# Antibody Fv designs against a Tsukamurella LppP/LprE family lipoprotein

Target: MGGSVDCTLNWVALGIHGTVSSPRQVLLFDHRKFAGTPTKKANAYTSVVGSSGPGQITVRFKWLAPSDPNAAPSGRADVRFQLMPQSPPRPLDPIPAPVAD

Starting Fv, each chain numbered sequentially: VH: EVQLLESGGGLEQPGGSLRLSCVVSGFTISSSYHNWVRQAPGKGLEWVAIINWSADQTYHADSVKGRFTISRDDSKNTLFLQMNNLRAEDTAVYYCTTVETSYNRELIRFWGQGTLVTVSS VL: DIVMTQSPLSLPVSPGEPASISCRSTQSSQIGEFTDADWYLQKPGQSPQLLIYLASERASGVPDRFSGSGSGTYFTLKISRVEAEDFGVYYCVQKQTRIGTFGQGTKLEIK

Predicted complex (target, then binder):
Amino acid sequence: MGGSVDCTLNWVALGIHGTVSSPRQVLLFDHRKFAGTPTKKANAYTSVVGSSGPGQITVRFKWLAPSDPNAAPSGRADVRFQLMPQSPPRPLDPIPAPVAD
Amino acid sequence: EVQLLESGGGLEQPGGSLRLSCVVSGFTISSSYHNWVRQAPGKGLEWVAIINWSADQTYHADSVKGRFTISRDDSKNTLFLQMNNLRAEDTAVYYCTTVETSYNRELIRFWGQGTLVTVSS
Amino acid sequence: DIVMTQSPLSLPVSPGEPASISCRSTQSSQIGEFTDADWYLQKPGQSPQLLIYLASERASGVPDRFSGSGSGTYFTLKISRVEAEDFGVYYCVQKQTRIGTFGQGTKLEIK
């Protein structure tokens, strides 16, 4: 769990014990109030890797390319999310198709 | 297809109360943020209230704070605006409006057709 | 309180001519890298319809003759060639606060 550098966009990672390919979801909070998730579906290999500014967090997505072993996904993208006053947090970067809903 | 249908408007006296409803179809109300926006006759638009995703945080414009309350009933997929202690300046068409949650998609905002509230003595 | 000021308030235009509407905010509309300002068109007797969001992004189904630009406190909506269905009242909106603020409106009308 953690938050943006100004503690306004906060997060909790949810996963189950299992393989590295098990689904994960990140819950996003406007301070302490639930504000949404980065993607509709839960995705394996998902983590929060930092905050590049006020109200921003960076979510790292990974995915299996054809023939990847479960332990070594070769797909990767970092997507920044911005806290918004009137909507769920919005991506500043494109969400890759393999992890999009 | 998403549709928002307001009802509950009408004629009321100053100091009276009305409850506006916005029945939502084609969209689950508990999965986004929702708003009321009003427009007095011949005037511009005014943002009135907002309710967040989980309905645990609401905000109201200063002009209606303490008198109006936004709420929702997820089992009926319906948004409400409770309007108490009505004043003549509350006379307006009231619109419900909803933003679709975007997951790397274009922003889409839905509007109802509006319901007229008239407050006069 | 944030005030959104539109100019002009009335804009007579002949079909086929360009049109330009500006909006100024008393506070910056920046939320991170986003410029959280929208443009709406309201035709007589209708609900508002979204044209531009995040200052420059066209909403779905909006023709490419509409364009938005600007950042900070100043925003512009341009119509490259006005068509008959474009007449009505245009509103700018800031949404950087919990309760958004509309400009006063610009009536685009036949010259």

All structures and binding outcomes here are computational estimates, and none has been measured.

## Design 1

Heavy-chain Y103N and N104Y accompany light-chain F34V and T97P. Heavy-chain Tyr103 contacts target Thr37 through Lys40, while its neighbor Asn104 has no steady partner. Light-chain Phe34 rests against target Gln82, Met84, Arg90 and Leu92, and light-chain Thr97 hydrogen-bonds through its backbone to target Gln86.

These replacements may render the binder far less potent than the starting design. No reliable complex emerges, and the four effects cannot be separated.

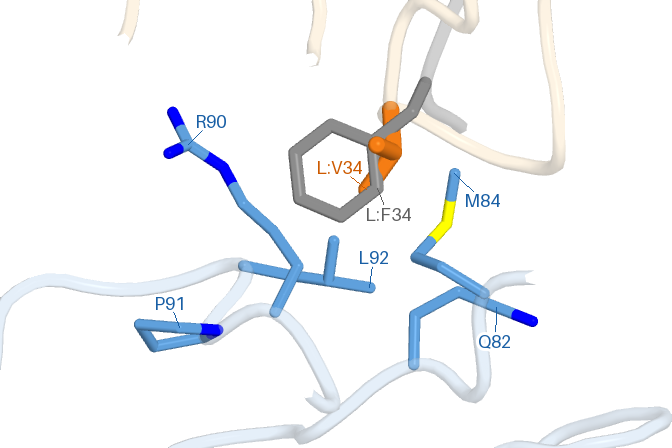
Light-chain F34V near target Met84, Arg90 and Leu92, with the old side chain gray, the new orange and the target blue. Each close-up shows one of several predicted models, with close polar atoms joined by dashes; the text counts only contacts that most of the models share.

## Design 2

Heavy-chain W53L replaces a CDR-H2 tryptophan lying against target Phe34, Gly36 and Pro88.

I'd call it a predicted winner. Leucine keeps only the Phe34 contact, and two hydrogen bonds elsewhere disappear, but heavy-chain Arg105 and Leu107 gain contacts with target Leu92 and Arg90, respectively. A smaller hydrophobic side chain may let the Fv settle better. This becomes the current lead.

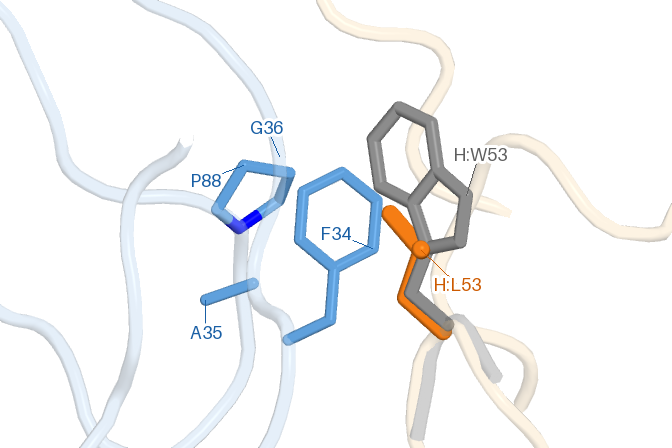
Heavy-chain W53L beside target Phe34, Gly36 and Pro88.

## Design 3

Heavy-chain I50V and light-chain G100V alter two neighbors of target Gln86: the isoleucine presses against it, and the glycine grazes it.

The variant probably binds far less strongly than the current lead. Its placement is uncertain; trimming one side and adding a branched group on the other may spoil the fit around Gln86.

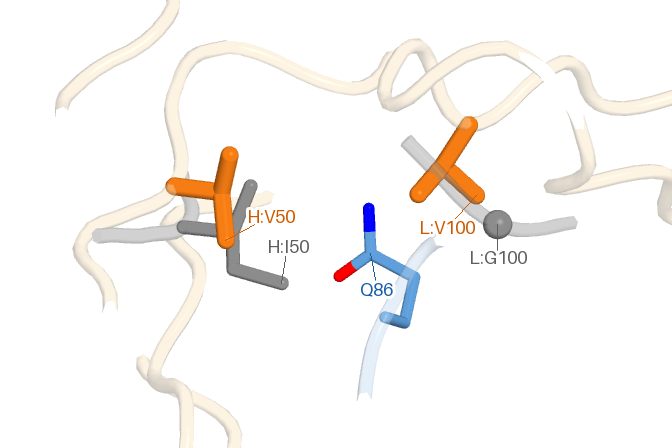
Heavy-chain I50V and light-chain G100V around target Gln86.

## Design 4

Heavy-chain R105G removes an arginine that hydrogen-bonds to target Arg90 and Leu92 and touches Asp93. Light-chain I31Y replaces an isoleucine against target Gln82 and Met84.

The predicted effect is unfavorable. Glycine retains only the backbone bond to Arg90, and tyrosine only the Gln82 contact. One salt bridge forms elsewhere, but another breaks, and light-chain Arg98 releases target Pro85. The bulky ring may displace the light-chain loops.

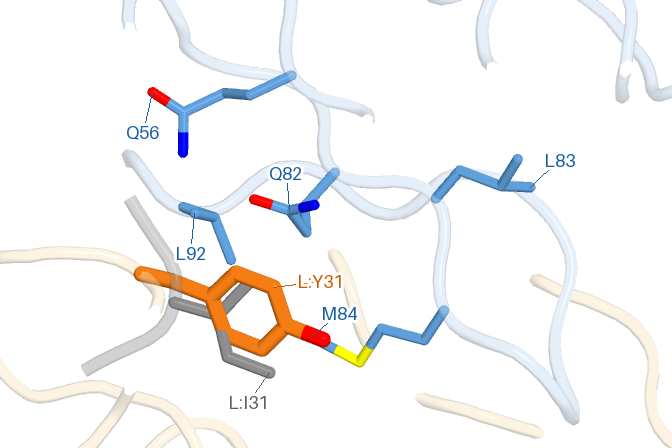
Light-chain I31Y near target Gln82 and Met84, with the old binder overlaid on the new pose.

## Design 5

Light-chain T97P alone replaces the CDR-L3 threonine whose backbone bonds to target Gln86.

The computed change in binding is a large decrease, with no dependable pose. Proline lacks an amide hydrogen and constrains the backbone, so it likely disrupts this loop's bonding. That could also suffice to explain design 1.

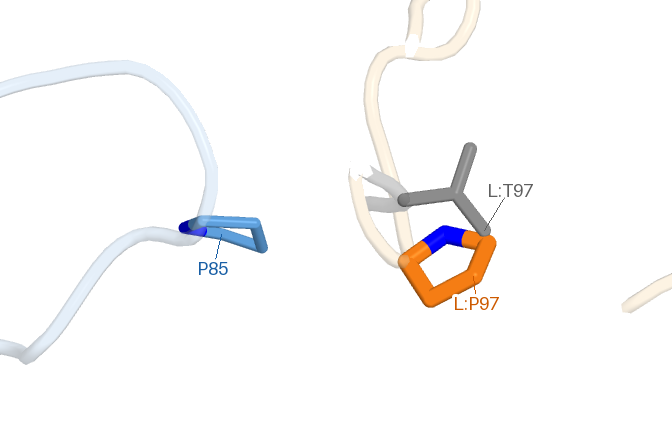
Light-chain T97P near target Pro85, overlaid on the earlier pose.

## Design 6

Heavy-chain R105G again removes the arginine contacting target Arg90, Leu92 and Asp93, now alongside light-chain G100S at the edge of target Gln86.

Built from the current lead, this variant is the stronger predicted binder and takes its place. Serine hydrogen-bonds to Gln86, and glycine keeps the backbone bond to Arg90. A small hydroxyl plausibly suits the glutamine's amide, though neither replacement is isolated. The result casts suspicion on light-chain I31Y in design 4.

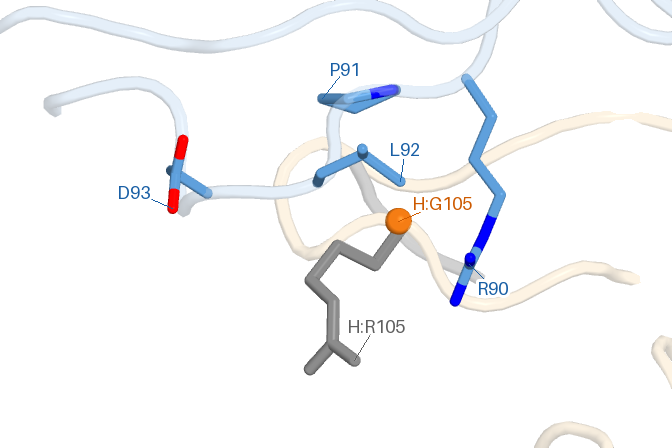
Heavy-chain R105G beside target Arg90, Leu92 and Asp93.

## Design 7

Heavy-chain Q57D, Y103R and N104I accompany light-chain F34L. Heavy-chain Gln57 touches target Lys33, heavy-chain Tyr103 now pairs backbones with target Ile95, and heavy-chain Asn104 skims target Pro94. Light-chain Phe34 meets target Gln82 and Leu92.

The set may make the binder more potent, and it becomes the current lead. Arginine keeps the backbone pairing, adds another bond to Ile95 and reaches target Ala97 and Ala100. Leucine contacts the hydrophobic Met84 and Leu92, aspartate stays against Lys33, and isoleucine remains peripheral. Arginine's reach plausibly contributes.

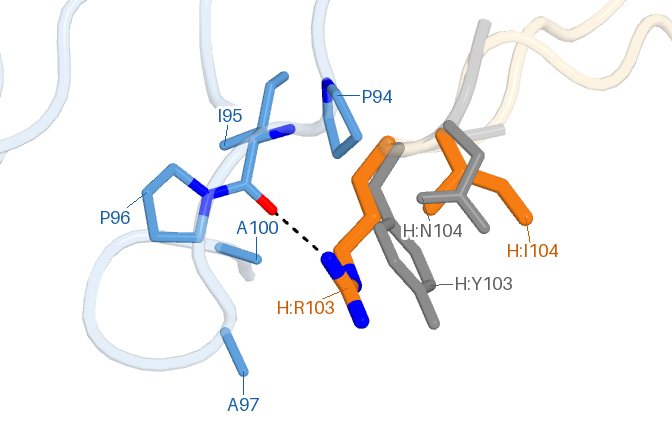
Heavy-chain Y103R and N104I along target Pro94, Ile95, Ala97 and Ala100.

## Design 8

Heavy-chain Y33R and L53D replace a tyrosine against target Gln86 and Ser87 and a leucine against target Phe34 and Ala35.

I'd expect this pair to lose heavily on binding. The model finds no convincing arrangement, perhaps because both packing sites must now accommodate a charge.

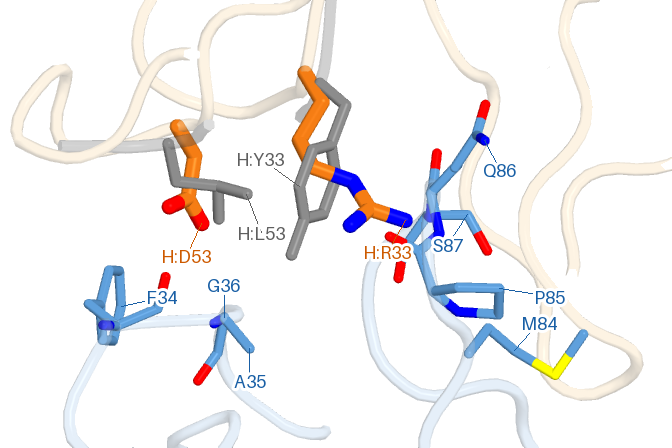
Heavy-chain Y33R and L53D near target Phe34, Ala35, Gln86 and Ser87, overlaid on the earlier pose.

## Design 9

Heavy-chain N52Y enlarges a CDR-H2 residue that only brushes target Lys33 and Phe34.

This variant probably binds far less strongly, and no trustworthy complex forms. The sparse original contacts explain little, though the ring may crowd the target or distort its own loop.

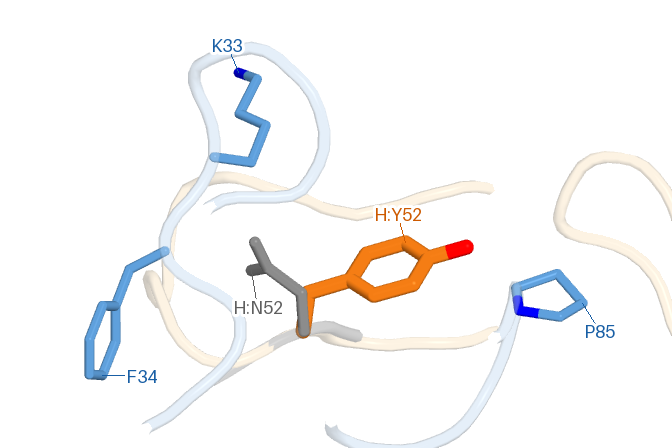
Heavy-chain N52Y near target Lys33 and Phe34, overlaid on the earlier pose.

## Design 10

Heavy-chain L53S changes the leucine on target Phe34 and Ala35. Light-chain R98M replaces an arginine that forms a salt bridge with target Asp30 and bonds to Pro85's backbone.

The modelled effect is strongly unfavorable. Serine scarcely reaches its partners. Methionine contacts Pro85 and bonds through its backbone to target Gln86, but cannot pair with Asp30. Bonds to target Lys33 and Ile95 also vanish. Lost packing and lost charge may both matter.

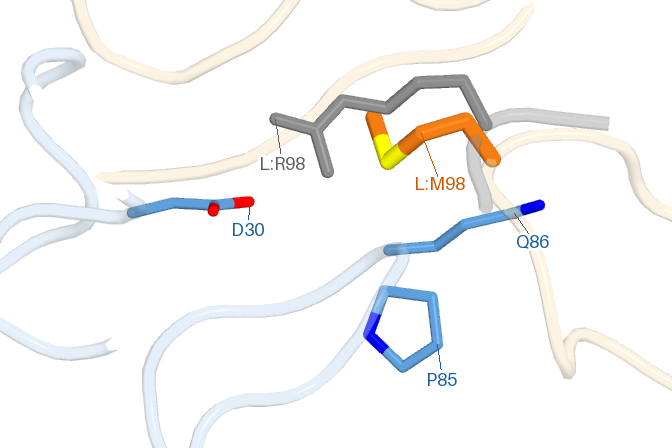
Light-chain R98M beside target Asp30, Pro85 and Gln86.

## Design 11

Heavy-chain S31G, L53N and G105K accompany light-chain L54F. The serine grazes target Pro88, the heavy-chain leucine covers target Phe34 and Ala35, and both the glycine and the light-chain leucine contact target Arg90.

Predicted binding decreases sharply, leaving the pose unresolved. Asparagine may suit the nonpolar patch poorly, and lysine may repel Arg90.

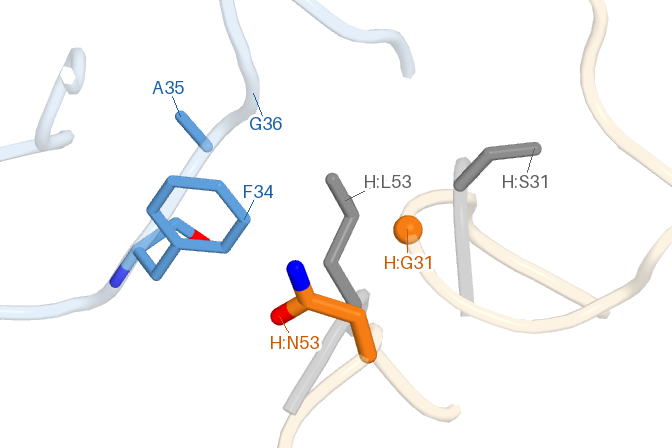
Heavy-chain L53N and S31G with target Phe34, Ala35 and Gly36, overlaid on the earlier pose.

## Design 12

Heavy-chain L53M and D56Q replace the leucine on target Phe34 and Ala35 and an aspartate whose backbone bonds to target Lys33. Light-chain D36N and S100R replace an aspartate skirting target Met84 and Pro85 and the serine bonded to target Gln86.

Against the current lead, this is by far the weaker predicted binder, with no settled placement. Arginine may be too large beside Gln86, though any of the four could contribute.

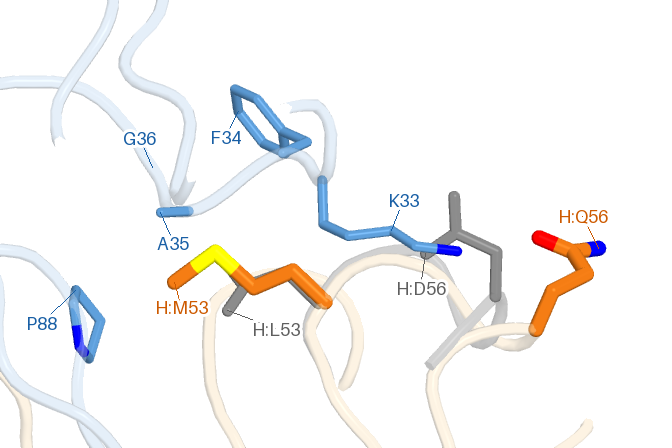
Heavy-chain L53M and D56Q near target Lys33, Phe34 and Ala35, overlaid on the earlier pose.

## Design 13

Heavy-chain I50L shifts the branch point of the side chain against target Gln86.

The replacement may leave the binder much less potent. Leucine still touches Gln86 and two salt bridges appear elsewhere, but heavy-chain Arg103 loses both bonds to target Ile95, and heavy-chain Asp56 its backbone bond to target Lys33. Isoleucine's exact shape may set the alignment of the whole interface.

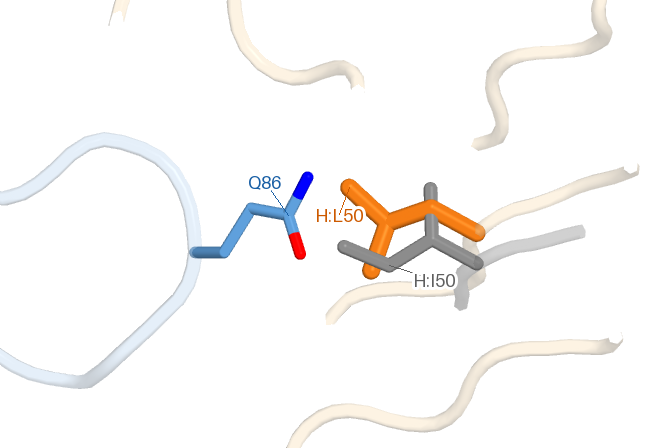
Heavy-chain I50L against target Gln86.

## Design 14

Heavy-chain L107P accompanies light-chain Y53E, L54T and T97S. The first three original residues border target Arg90, with light-chain Leu54 the closest partner; the threonine's backbone bonds to target Gln86.

I'd call the set a heavy loser in predicted binding. No credible pose results. Proline may reshape CDR-H3 while the packing around Arg90 erodes.

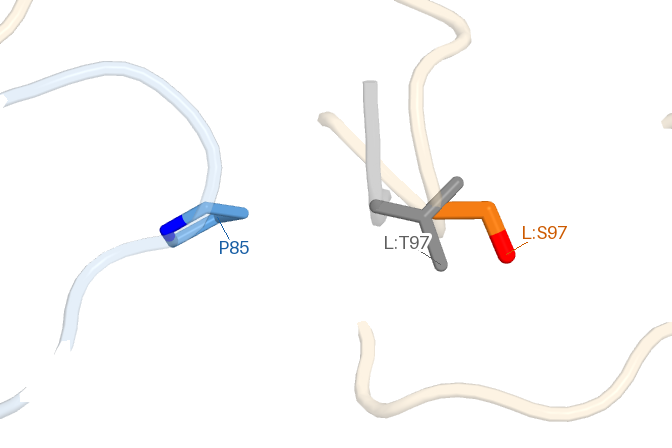
Light-chain T97S near target Pro85, overlaid on the earlier pose.

## Design 15

Heavy-chain Y33F and L53V alter residues against target Gln86 and Ser87, and Phe34 and Ala35, respectively. Light-chain D36E lengthens a marginal neighbor of target Met84, and light-chain R98Y replaces the partner of target Asp30.

The variant probably binds much less strongly, and its orientation is undetermined. As in design 10, the missing salt bridge is a suspect, but heavy-chain position 53 changes both times.

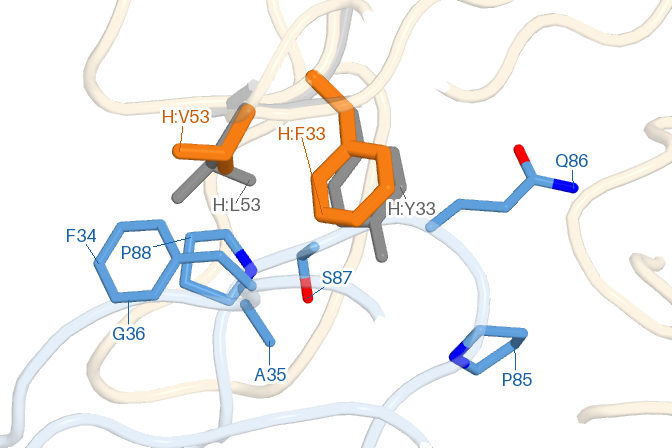
Heavy-chain Y33F and L53V near target Phe34, Ala35, Gln86 and Ser87, overlaid on the earlier pose.

## Design 16

Heavy-chain S102I replaces a serine grazing target Pro91. Light-chain L34F restores the original phenylalanine where leucine contacts target Met84 and Leu92.

The prediction is highly unfavorable, with no well-defined complex. Earlier leads tolerate phenylalanine, which points toward the isoleucine, although the surroundings have since changed.

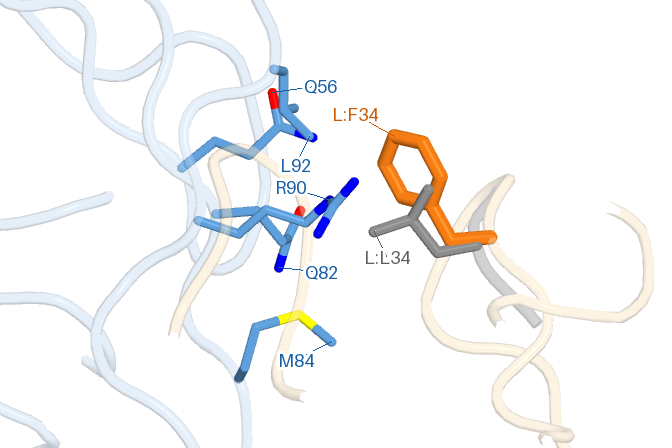
Light-chain L34F near target Met84 and Leu92, overlaid on the earlier pose.

## Design 17

Heavy-chain Y33W and R103Q replace the tyrosine on target Gln86 and Ser87 and the arginine along target Ile95, Ala97 and Ala100. Light-chain I31L and D36K alter neighbors of target Met84 and Pro85, the isoleucine also touching Gln82.

Computed binding decreases. Tryptophan adds contacts with target Ala35 and Pro88, and glutamine trades one Ile95 bond for a bond to target Asp101. Neither new light-chain residue holds a steady contact, which may outweigh the gains.

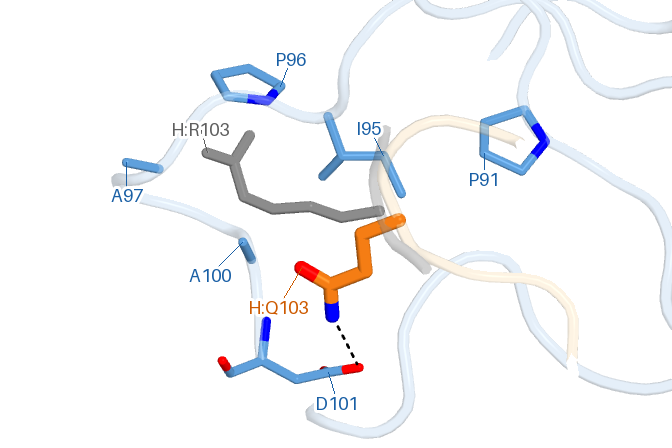
Heavy-chain R103Q beside target Ile95, Ala100 and Asp101.

## Design 18

Heavy-chain R103G alone removes the side chain lying along target Ile95, Ala97 and Ala100.

This variant is predicted to be weaker than the current lead. Backbone pairing with Ile95 survives, but the second bond and the packing go, as does light-chain Thr97's bond to target Gln86. The arginine side chain therefore appears to contribute in its own right.

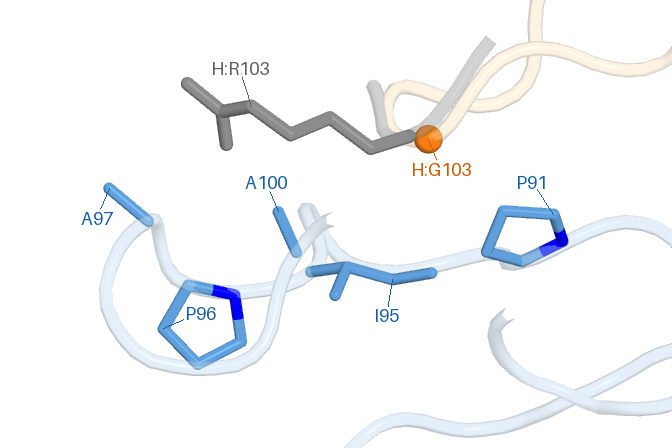
Heavy-chain R103G beside target Ile95, Ala97 and Ala100.

## What the predictions favor

Design 7 is the best overall, with a confidently modelled interface and far better predicted binding than the start. It carries heavy-chain W53L, Q57D, Y103R, N104I and R105G, plus light-chain F34L and G100S.

Final sequence: VH: EVQLLESGGGLEQPGGSLRLSCVVSGFTISSSYHNWVRQAPGKGLEWVAIINLSADDTYHADSVKGRFTISRDDSKNTLFLQMNNLRAEDTAVYYCTTVETSRIGELIRFWGQGTLVTVSS VL: DIVMTQSPLSLPVSPGEPASISCRSTQSSQIGELTDADWYLQKPGQSPQLLIYLASERASGVPDRFSGSGSGTYFTLKISRVEAEDFGVYYCVQKQTRISTFGQGTKLEIK

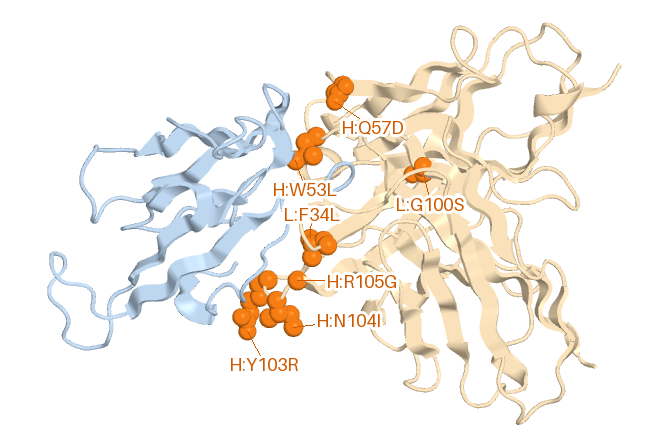
The final complex, with the target pale blue, the binder pale orange and side chains that differ from the start as orange spheres.

The predictions favor a close fit around target Gln86, with packing from heavy-chain Tyr33 and Ile50, backbone bonds from light-chain Thr97 and Ile99, and a small hydroxyl at light-chain 100. They favor leucine over tryptophan at heavy-chain 53 against target Phe34, and a long arginine at heavy-chain 103 along target Ile95. With less certainty, they support light-chain Arg98 opposite target Asp30, aliphatic light-chain Ile31 and Leu34 around target Met84, and a heavy-chain 105 backbone bonded to target Arg90.

Single replacements argue against proline at light-chain 97 and against leucine at 50, tyrosine at 52 or glycine at 103 in the heavy chain. Polar residues at heavy-chain 53 and bulky ones at light-chain 100 also look risky, though they appear only alongside other changes.